# Interface edits in a nanobody designed against YoeB

The target was the putative mRNA interferase YoeB from Bacteroidota.

Target sequence: MTFYKIAFTDEARNDVILSKKSNKQVYKKLVALFLELEEHPRTGTGKPKQLKTGKYAGMYSRRITDGHRLVYSINDNTCIVLVLSARDHYGDK

Starting nanobody, numbered sequentially along the chain: QLQLVESGGGLVQAGGSMRLSCAASRNIDDYIMGWHRQAPGKQRELVAKIYGGYTNYADSVKGRFTISRDNTKNTVYLQMNSLKVEDTAVYYCAAIDYLEELQYWGQGTQVTVSS

Predicted structure:
């Protein structure tokens, strides 16, 4: 199995930094999710699924906690997972 | 400010077993804990890492080494079985913060495997 490298948009990196400062439970789940994504970006915890609608249509999501989700894309050609968002999703639907 | 102290190293014959311990000075739940090793003349390499229920191992030690942690004692272990001369190295305990690139390292413990 090929391992993936995790990359972050500036906004996603800021989301993760903020969670470390203000919400320890979210941060702990994020780190565990990132380690899963490195090995198996389409399976694992947080009910991974491909999003069908909205501004992230076509991307993948995983639940972090109630009200928070991780949104990312998978490029199998470069073996890169790009994290796009790691915040609450009330406004995103 | 996080201090890590390794113990359990020493001399062992090939085919033998050894258990390393790493005691942390405070809570380690938020860190990726790991064992790294550096053989003479070689670069330091990851041996194993653990975070929550996730574990990962270098291919050279898979099936022979087991990393585990006891969060109530703030301690991480490396059980090393079927040791080979090639496993001879200084073994370092590490605590790594994923995004802030903060790294805490122990002083290391020597493991010497004799044939």
């Amino acid at each position: 199995m090929t391992f993936y490298k995790i990359a972050f948009t500036d906004e996603a990196r800021n989301d993760v930094i903020l969670s470390k400062k203000s919400n320890k439970q979210v941060y702990k789940k994020l780190v565990a999710l990132f380690l899963e994504l490195e090995e198996h970006p389409r399976t694992g915890t947080g009910k991974p699924k491909q999003l069908k609608t909205g501004k992230y249509a076509g991307m993948y999501s995983r639940r972090i906690t109630d009200g928070h989700r991780l949104v990312y894309s998978i490029n199998d050609n470069t073996c890169i997972v790009l994290v796009l968002s790691a915040r609450d999703h009330y406004g995103d639907k | 400010q996080l201090q890590l102290v390794e113990s359990g190293g020493g001399l062992v014959q090939a085919g033998g077993s050894m258990r390393l311990s790493c005691a942390a000075s405070r809570n380690i739940d938020d860190y990726i804990m790991g064992w790294h090793r550096q053989a003479p003349g070689k670069q330091r390499e990851l041996v194993a890492k653990i975070y929550g229920g996730y574990t990962n191992y270098a291919d050279s030690v898979k099936g022979r080494f087991t990393i585990s942690r006891d969060n109530t004692k703030n301690t991480v272990y490396l059980q090393m079985n079927s040791l080979k001369v090639e496993d001879t190295a200084v073994y370092y305990c590490a605590a790594i913060d994923y995004l802030e690139e903060l790294q805490y390292w122990g002083q290391g413990t020597q493991v010497t495997v004799s044939s």

All structures and changes in binding were predicted by computation, and none was checked by experiment.

## 1. Mutant p.Tyr51Phe

Introducing p.Tyr51Phe into the binder increased its predicted affinity over the starting design. In CDR2, Tyr51 had rested against target Lys28, Val31, Ala32 and Leu35, and Phe51 kept the contacts with Lys28 and Val31. The edit removed only a hydroxyl, so the benefit may have come from placing a less polar ring on this largely hydrophobic helix face. It was carried forward.

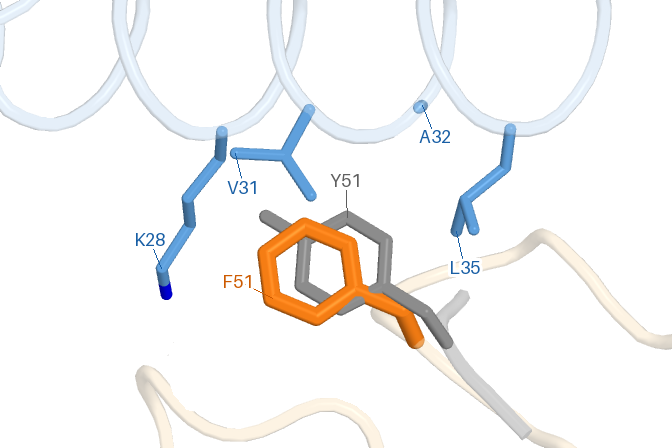
The p.Tyr51Phe edit, with the old side chain in gray, the new one in orange, and target Lys28, Val31, Ala32 and Leu35 in blue. Only one of the repeated predictions is pictured each time, with dashes for its possible hydrogen bonds; a bond that most other predictions lack is treated as absent in the text.

## 2. Mutant p.Tyr54Val + p.Asp97Glu

The pair p.Tyr54Val + p.Asp97Glu was predicted to be affinity-enhancing. In CDR2, Val54 gave up the tyrosine's hydrogen bond to target Glu39, but stayed against Leu35 and Glu36 and added Ala32. In CDR3, the longer Glu97 preserved the salt bridge to target Lys20. Binder Asp30 gained a salt bridge to target Lys28, while binder Asn56 exchanged its hydrogen bond to target Glu39 for one to the Leu35 backbone. Neither edit could be credited alone, and both were kept.

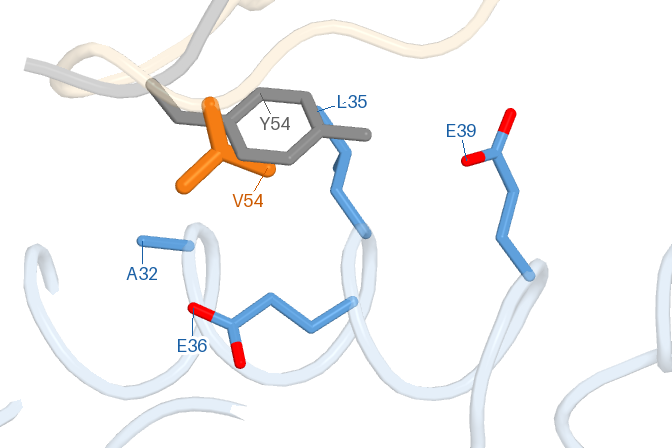
The p.Tyr54Val edit beside target Ala32, Leu35, Glu36 and Glu39.

## 3. Mutant p.Ala58Val

The p.Ala58Val variant was expected to bind on par with the best design so far. Ala58 in CDR2 had only grazed target Phe3, and Val58 made no lasting contact with the target. The extra hydrophobic bulk apparently found nothing to cover at this edge of the interface, and the edit was dropped.

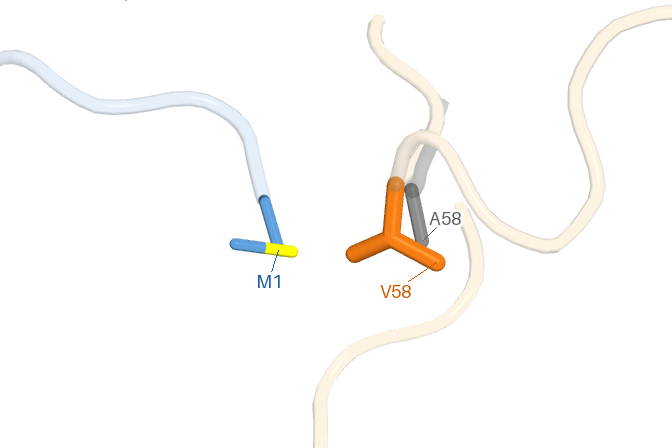
The p.Ala58Val edit shown with target Met1.

## 4. Mutant p.Leu99Phe + p.Glu100Asp

Introducing p.Leu99Phe + p.Glu100Asp into CDR3 left the predicted affinity about the same. Phe99 retained the leucine's contacts with target Phe8, Arg13 and Val16 and also reached Ile17. The shorter Asp100 still formed a salt bridge with target Lys20. Each position thus kept its chemical role, which may explain the similar result. Neither edit was retained.

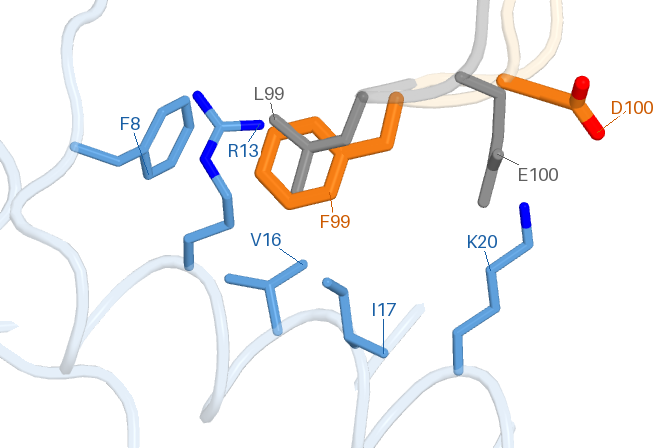
The p.Leu99Phe + p.Glu100Asp edits with target Phe8, Arg13, Val16, Ile17 and Lys20.

## 5. Mutant p.Asp30Leu + p.Thr55Asn

The combination p.Asp30Leu + p.Thr55Asn was computed to be affinity-neutral. In CDR1, Asp30 had formed salt bridges with target Lys24 and Lys28, whereas Leu30 lay against those lysines and Tyr27. Lysine offers a hydrocarbon stem as well as a charge, so packing may have compensated for the lost ion pairs. Binder residue 55 in CDR2 had little or no target contact in either form. The pair was set aside.

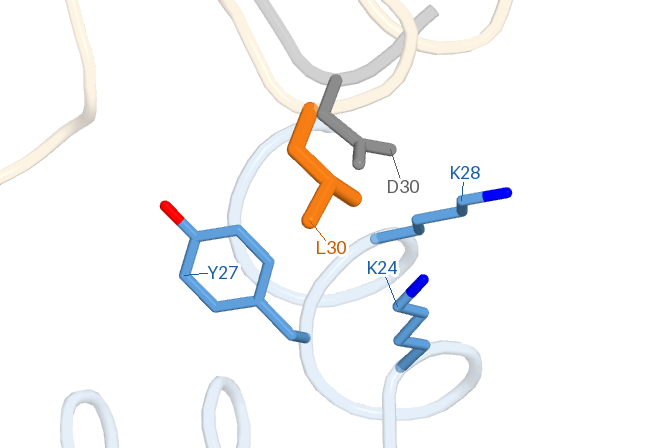
The p.Asp30Leu edit next to target Lys24, Tyr27 and Lys28.

## 6. Mutant p.Tyr98Val + p.Leu99Gln

The p.Tyr98Val + p.Leu99Gln variant was expected to bind more weakly than the best design so far. In CDR3, Tyr98 had covered target Phe8, Val31 and Phe34, and Leu99 had met target Phe8, Arg13 and Val16. This packing gave way to hydrogen bonds involving backbone atoms, between Val98 and target Tyr27 and between Gln99 and target Lys20. These probably could not replace the buried hydrophobic surface, and both edits were discarded.

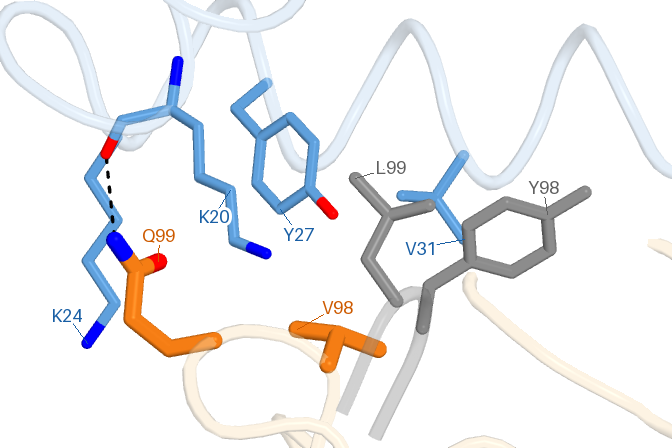
The p.Tyr98Val + p.Leu99Gln edits, with the old binder laid onto the new pose, near target Lys20, Lys24, Tyr27 and Val31.

## 7. Mutant p.Phe51Ser

Introducing p.Phe51Ser into CDR2 sharply decreased the predicted affinity. Phe51 had spanned target Lys28, Val31 and Ala32, but Ser51 met only Leu35, and binder Asp30 lost its salt bridge to target Lys28. A small polar side chain presumably left the helix face poorly covered, a loss that extra packing by CDR3 did not offset. Phe51 was kept.

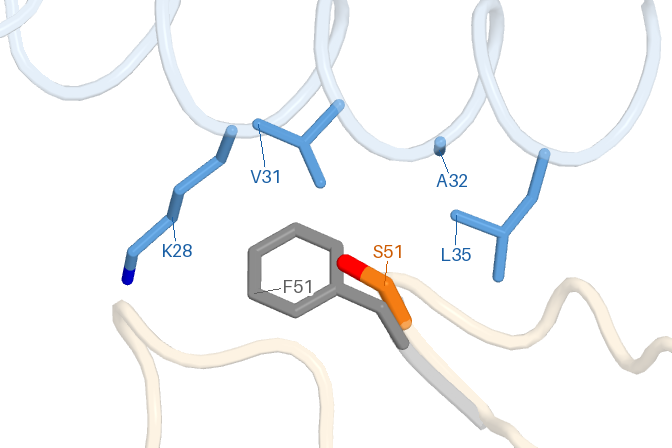
The p.Phe51Ser edit with target Lys28, Val31, Ala32 and Leu35.

## 8. Mutant p.Ile32Val + p.Leu99Ile

The pair p.Ile32Val + p.Leu99Ile was predicted to be strongly affinity-enhancing. In CDR1, the smaller Val32 lost contact with target Val31 but remained on Leu35. In CDR3, Ile99 kept target Phe8, Arg13 and Val16, added Ile17 and Tyr27, and hydrogen-bonded to Arg13 through its own backbone. Binder Glu97 also gained a hydrogen bond to target Tyr27, and binder Tyr98 reached target Leu35. The altered shapes may have let CDR3 settle more closely, although the two contributions were not separated. Both edits were carried forward.

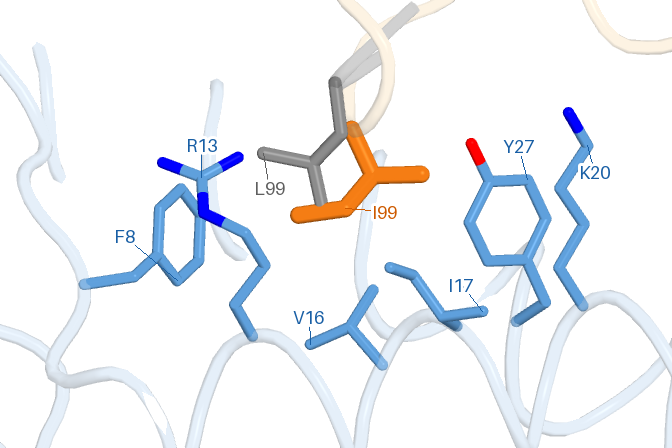
The p.Leu99Ile edit among target Phe8, Arg13, Val16, Ile17, Lys20 and Tyr27.

## 9. Mutant p.Ile99Leu + p.Gln103Ala

The p.Ile99Leu + p.Gln103Ala variant showed weaker modelled binding than the best design so far. The restored Leu99 touched only target Phe8 and Val16, and binder Glu97 lost its hydrogen bond to target Tyr27. Residue 103, also in CDR3, had no stable target contact before or after. This suggested that the branching of isoleucine mattered at position 99, though an indirect effect of Ala103 remained possible. Neither edit was kept.

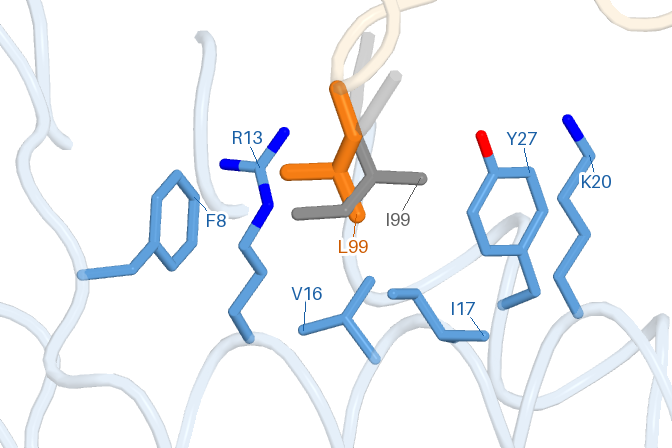
The p.Ile99Leu edit among target Phe8, Arg13, Val16, Ile17, Lys20 and Tyr27.

## 10. Mutant p.Tyr98Met + p.Glu100Tyr

Introducing p.Tyr98Met + p.Glu100Tyr into CDR3 decreased the computed affinity. Tyr98 had lain against target Phe8, Val31, Phe34 and Leu35 while hydrogen-bonding to Glu38, whereas Met98 reached only Ile6 and Phe34. Tyr100 contacted target Ile17 in place of the glutamate's salt bridge to Lys20. Losing the ring at one position, the charge at the other, or both could explain the decline. The edits were dropped.

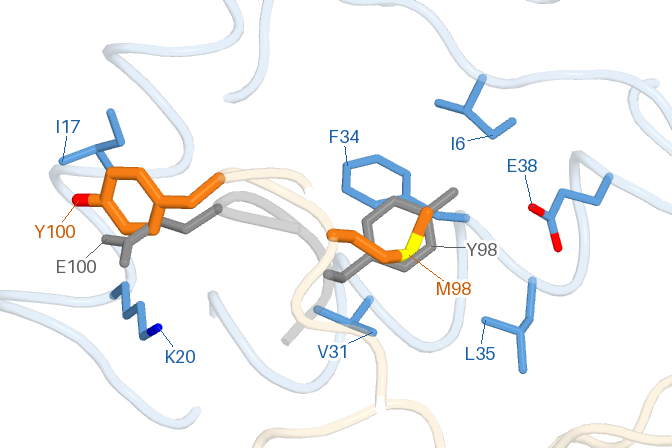
The p.Tyr98Met + p.Glu100Tyr edits with target Ile6, Ile17, Lys20, Val31, Phe34, Leu35 and Glu38.

## 11. Mutant p.Glu97Trp

The p.Glu97Trp edit was predicted to be strongly affinity-reducing. Glu97 in CDR3 had made a salt bridge to target Lys20 and a hydrogen bond to Tyr27, whereas Trp97 merely leaned on Lys20. Binder Glu100 also lost its salt bridge to that lysine. The bulky, uncharged ring appeared to disrupt the pairing of both acids with the target's positive charge, and Glu97 was retained.

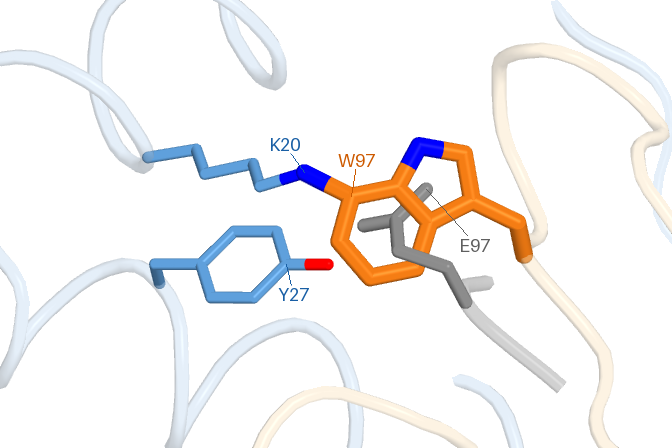
The p.Glu97Trp edit beside target Lys20 and Tyr27.

## 12. Mutant p.Tyr98Leu

The p.Tyr98Leu variant was expected to bind less tightly than the best design so far. Leu98 in CDR3 kept contact with target Phe34 but lost Phe8, Val31, Leu35 and the hydrogen bond to Glu38. Neighboring binder Ile99 also parted from target Tyr27. This single edit suggested that hydrophobicity could not substitute for the reach and polar tip of tyrosine, and it was not kept.

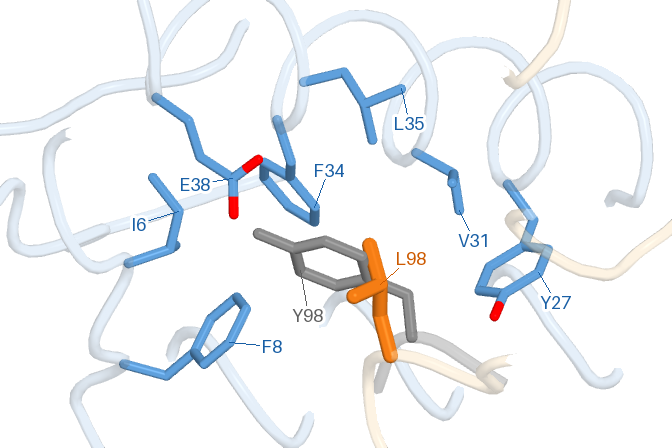
The p.Tyr98Leu edit with target Ile6, Phe8, Tyr27, Val31, Phe34, Leu35 and Glu38.

## 13. Mutant p.Asp29Tyr + p.Ile50Leu

Introducing p.Asp29Tyr + p.Ile50Leu into the binder lowered its predicted affinity. Before and after the edits, residue 29 in CDR1 only brushed target Lys28, as residue 50 in CDR2 did target Leu35, so their own contacts did not explain the result. Packing shifted elsewhere, including losses at binder Val54, Glu97 and Ile99, perhaps through a change in loop position. Both edits were discarded.

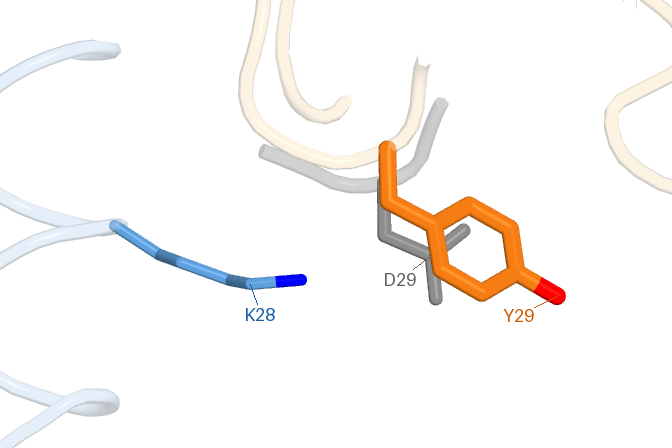
The p.Asp29Tyr edit shown with target Lys28.

## 14. Mutant p.Tyr98Phe + p.Glu100Asp

The CDR3 pair p.Tyr98Phe + p.Glu100Asp was computed to be affinity-reducing. Phe98 stayed on target Phe8, Val31 and Phe34 and exchanged Leu35 for Ile6, but had no hydroxyl to bond with Glu38. Asp100 maintained the salt bridge to target Lys20, as it had in mutant 4. The missing hydroxyl was therefore the likelier cause, although it was not tested alone. The pair was set aside.

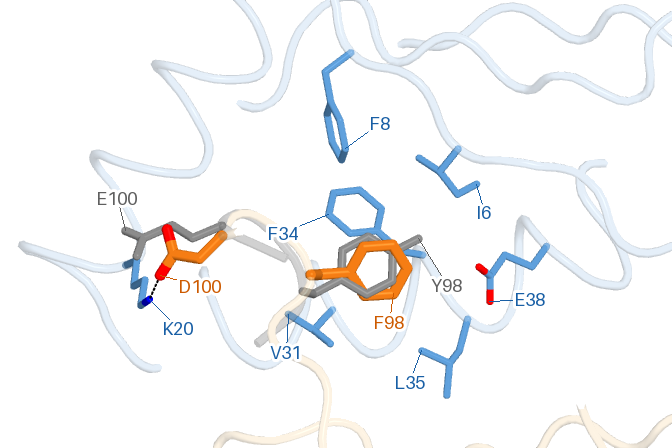
The p.Tyr98Phe + p.Glu100Asp edits with target Ile6, Phe8, Lys20, Val31, Phe34, Leu35 and Glu38.

## 15. Mutant p.Tyr98Trp

The p.Tyr98Trp variant was predicted to bind more weakly than the best design so far. Trp98 in CDR3 preserved the tyrosine's packing and extended it to target Ile6 and Glu38, but made no hydrogen bond to Glu38. Broader coverage apparently did not make up for that bond, or the larger ring fitted less comfortably. Tyr98 was retained.

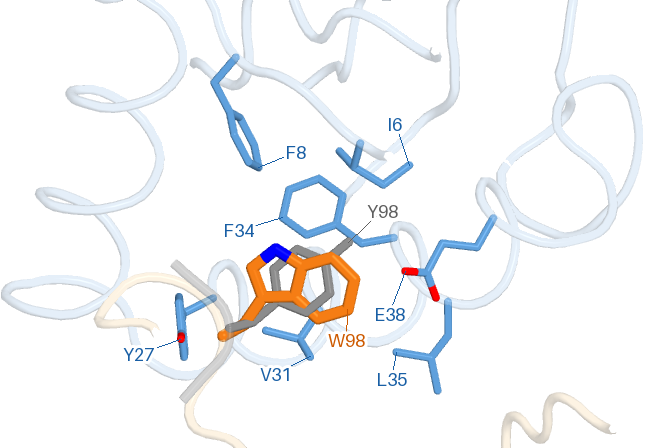
The p.Tyr98Trp edit with target Ile6, Phe8, Tyr27, Val31, Phe34, Leu35 and Glu38.

## 16. Mutant p.Asn56Val

Introducing p.Asn56Val into CDR2 decreased the modelled affinity. Asn56 had rested on target Phe3 and hydrogen-bonded to the backbone of Leu35. Val56 touched target Phe3 and Glu39, but its side chain could not form that bond, and nearby binder Val54 lost contact with target Ala32 and Glu36. The amide may have helped hold the loop against the helix. The edit was dropped.

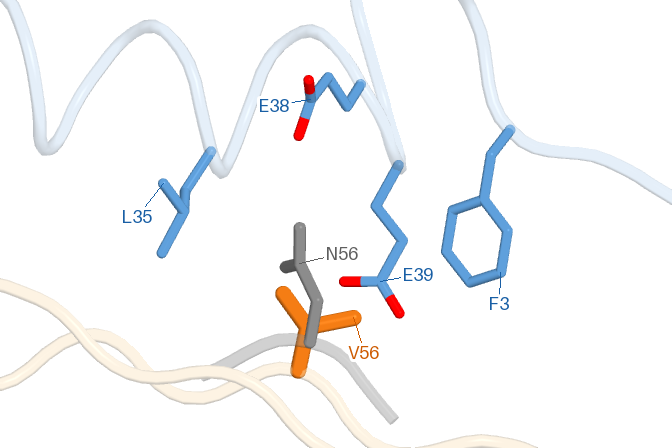
The p.Asn56Val edit near target Phe3, Leu35, Glu38 and Glu39.

## 17. Mutant p.Phe51Tyr + p.Val54Asn

The CDR2 pair p.Phe51Tyr + p.Val54Asn was predicted to be strongly affinity-reducing. Tyr51 kept the ring's contacts with target Lys28, Val31 and Ala32 and added Leu35. Asn54, however, scarcely reached target Ala32, Leu35 and Glu36, where valine had packed. Both edits brought polar groups to a largely nonpolar surface, and the first reversed mutant 1, so each plausibly contributed. Neither was kept.

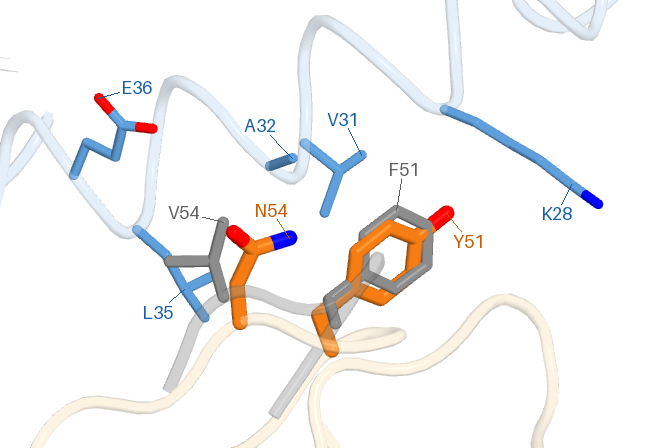
The p.Phe51Tyr + p.Val54Asn edits with target Lys28, Val31, Ala32, Leu35 and Glu36.

## Final design and target preferences

The best design overall was mutant 8, which carried p.Ile32Val + p.Tyr51Phe + p.Tyr54Val + p.Asp97Glu + p.Leu99Ile. Its predicted binding was far stronger than that of the starting nanobody, and its interface was modelled with confidence.

Final sequence: QLQLVESGGGLVQAGGSMRLSCAASRNIDDYVMGWHRQAPGKQRELVAKIFGGVTNYADSVKGRFTISRDNTKNTVYLQMNSLKVEDTAVYYCAAIEYIEELQYWGQGTQVTVSS

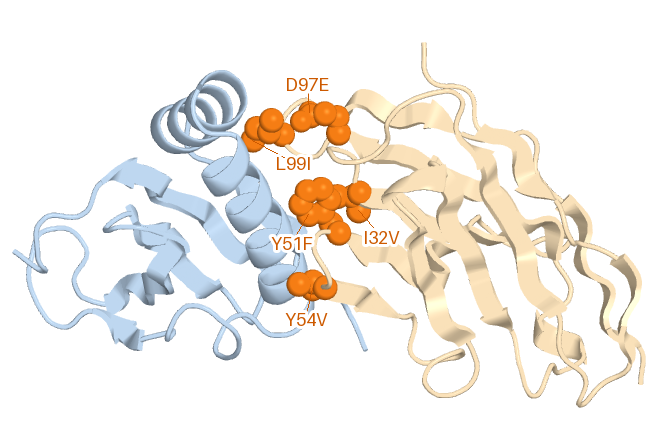
The whole final complex, with the target in pale blue, the binder in pale orange and the side chains that differ from the start as orange spheres.

The predictions favored closely fitted hydrophobic side chains bordered by specific polar contacts. In CDR3, they favored tyrosine at 98, which covered target Phe8, Val31, Phe34 and Leu35 while bonding to Glu38, and isoleucine at 99 against target Val16, Ile17 and Tyr27. Acidic residues at binder positions 97 and 100 flanked this pair and engaged target Lys20.

Along the target helix from Lys28 to Glu36, the preferred binder residues were a nonpolar ring at 51, a hydrogen-bonding amide at 56 and compact valines at 32 and 54, although the valines were tested only alongside other edits. Binder Lys49, which was never varied, supplied a salt bridge to target Glu38.

The predictions disfavored polar side chains at binder position 51 and probably 54, a bulky neutral ring at 97, valine at 56 and every replacement tried for Tyr98. Added bulk at the binder's periphery brought no predicted gain, and touching more of the target did not by itself make a design better.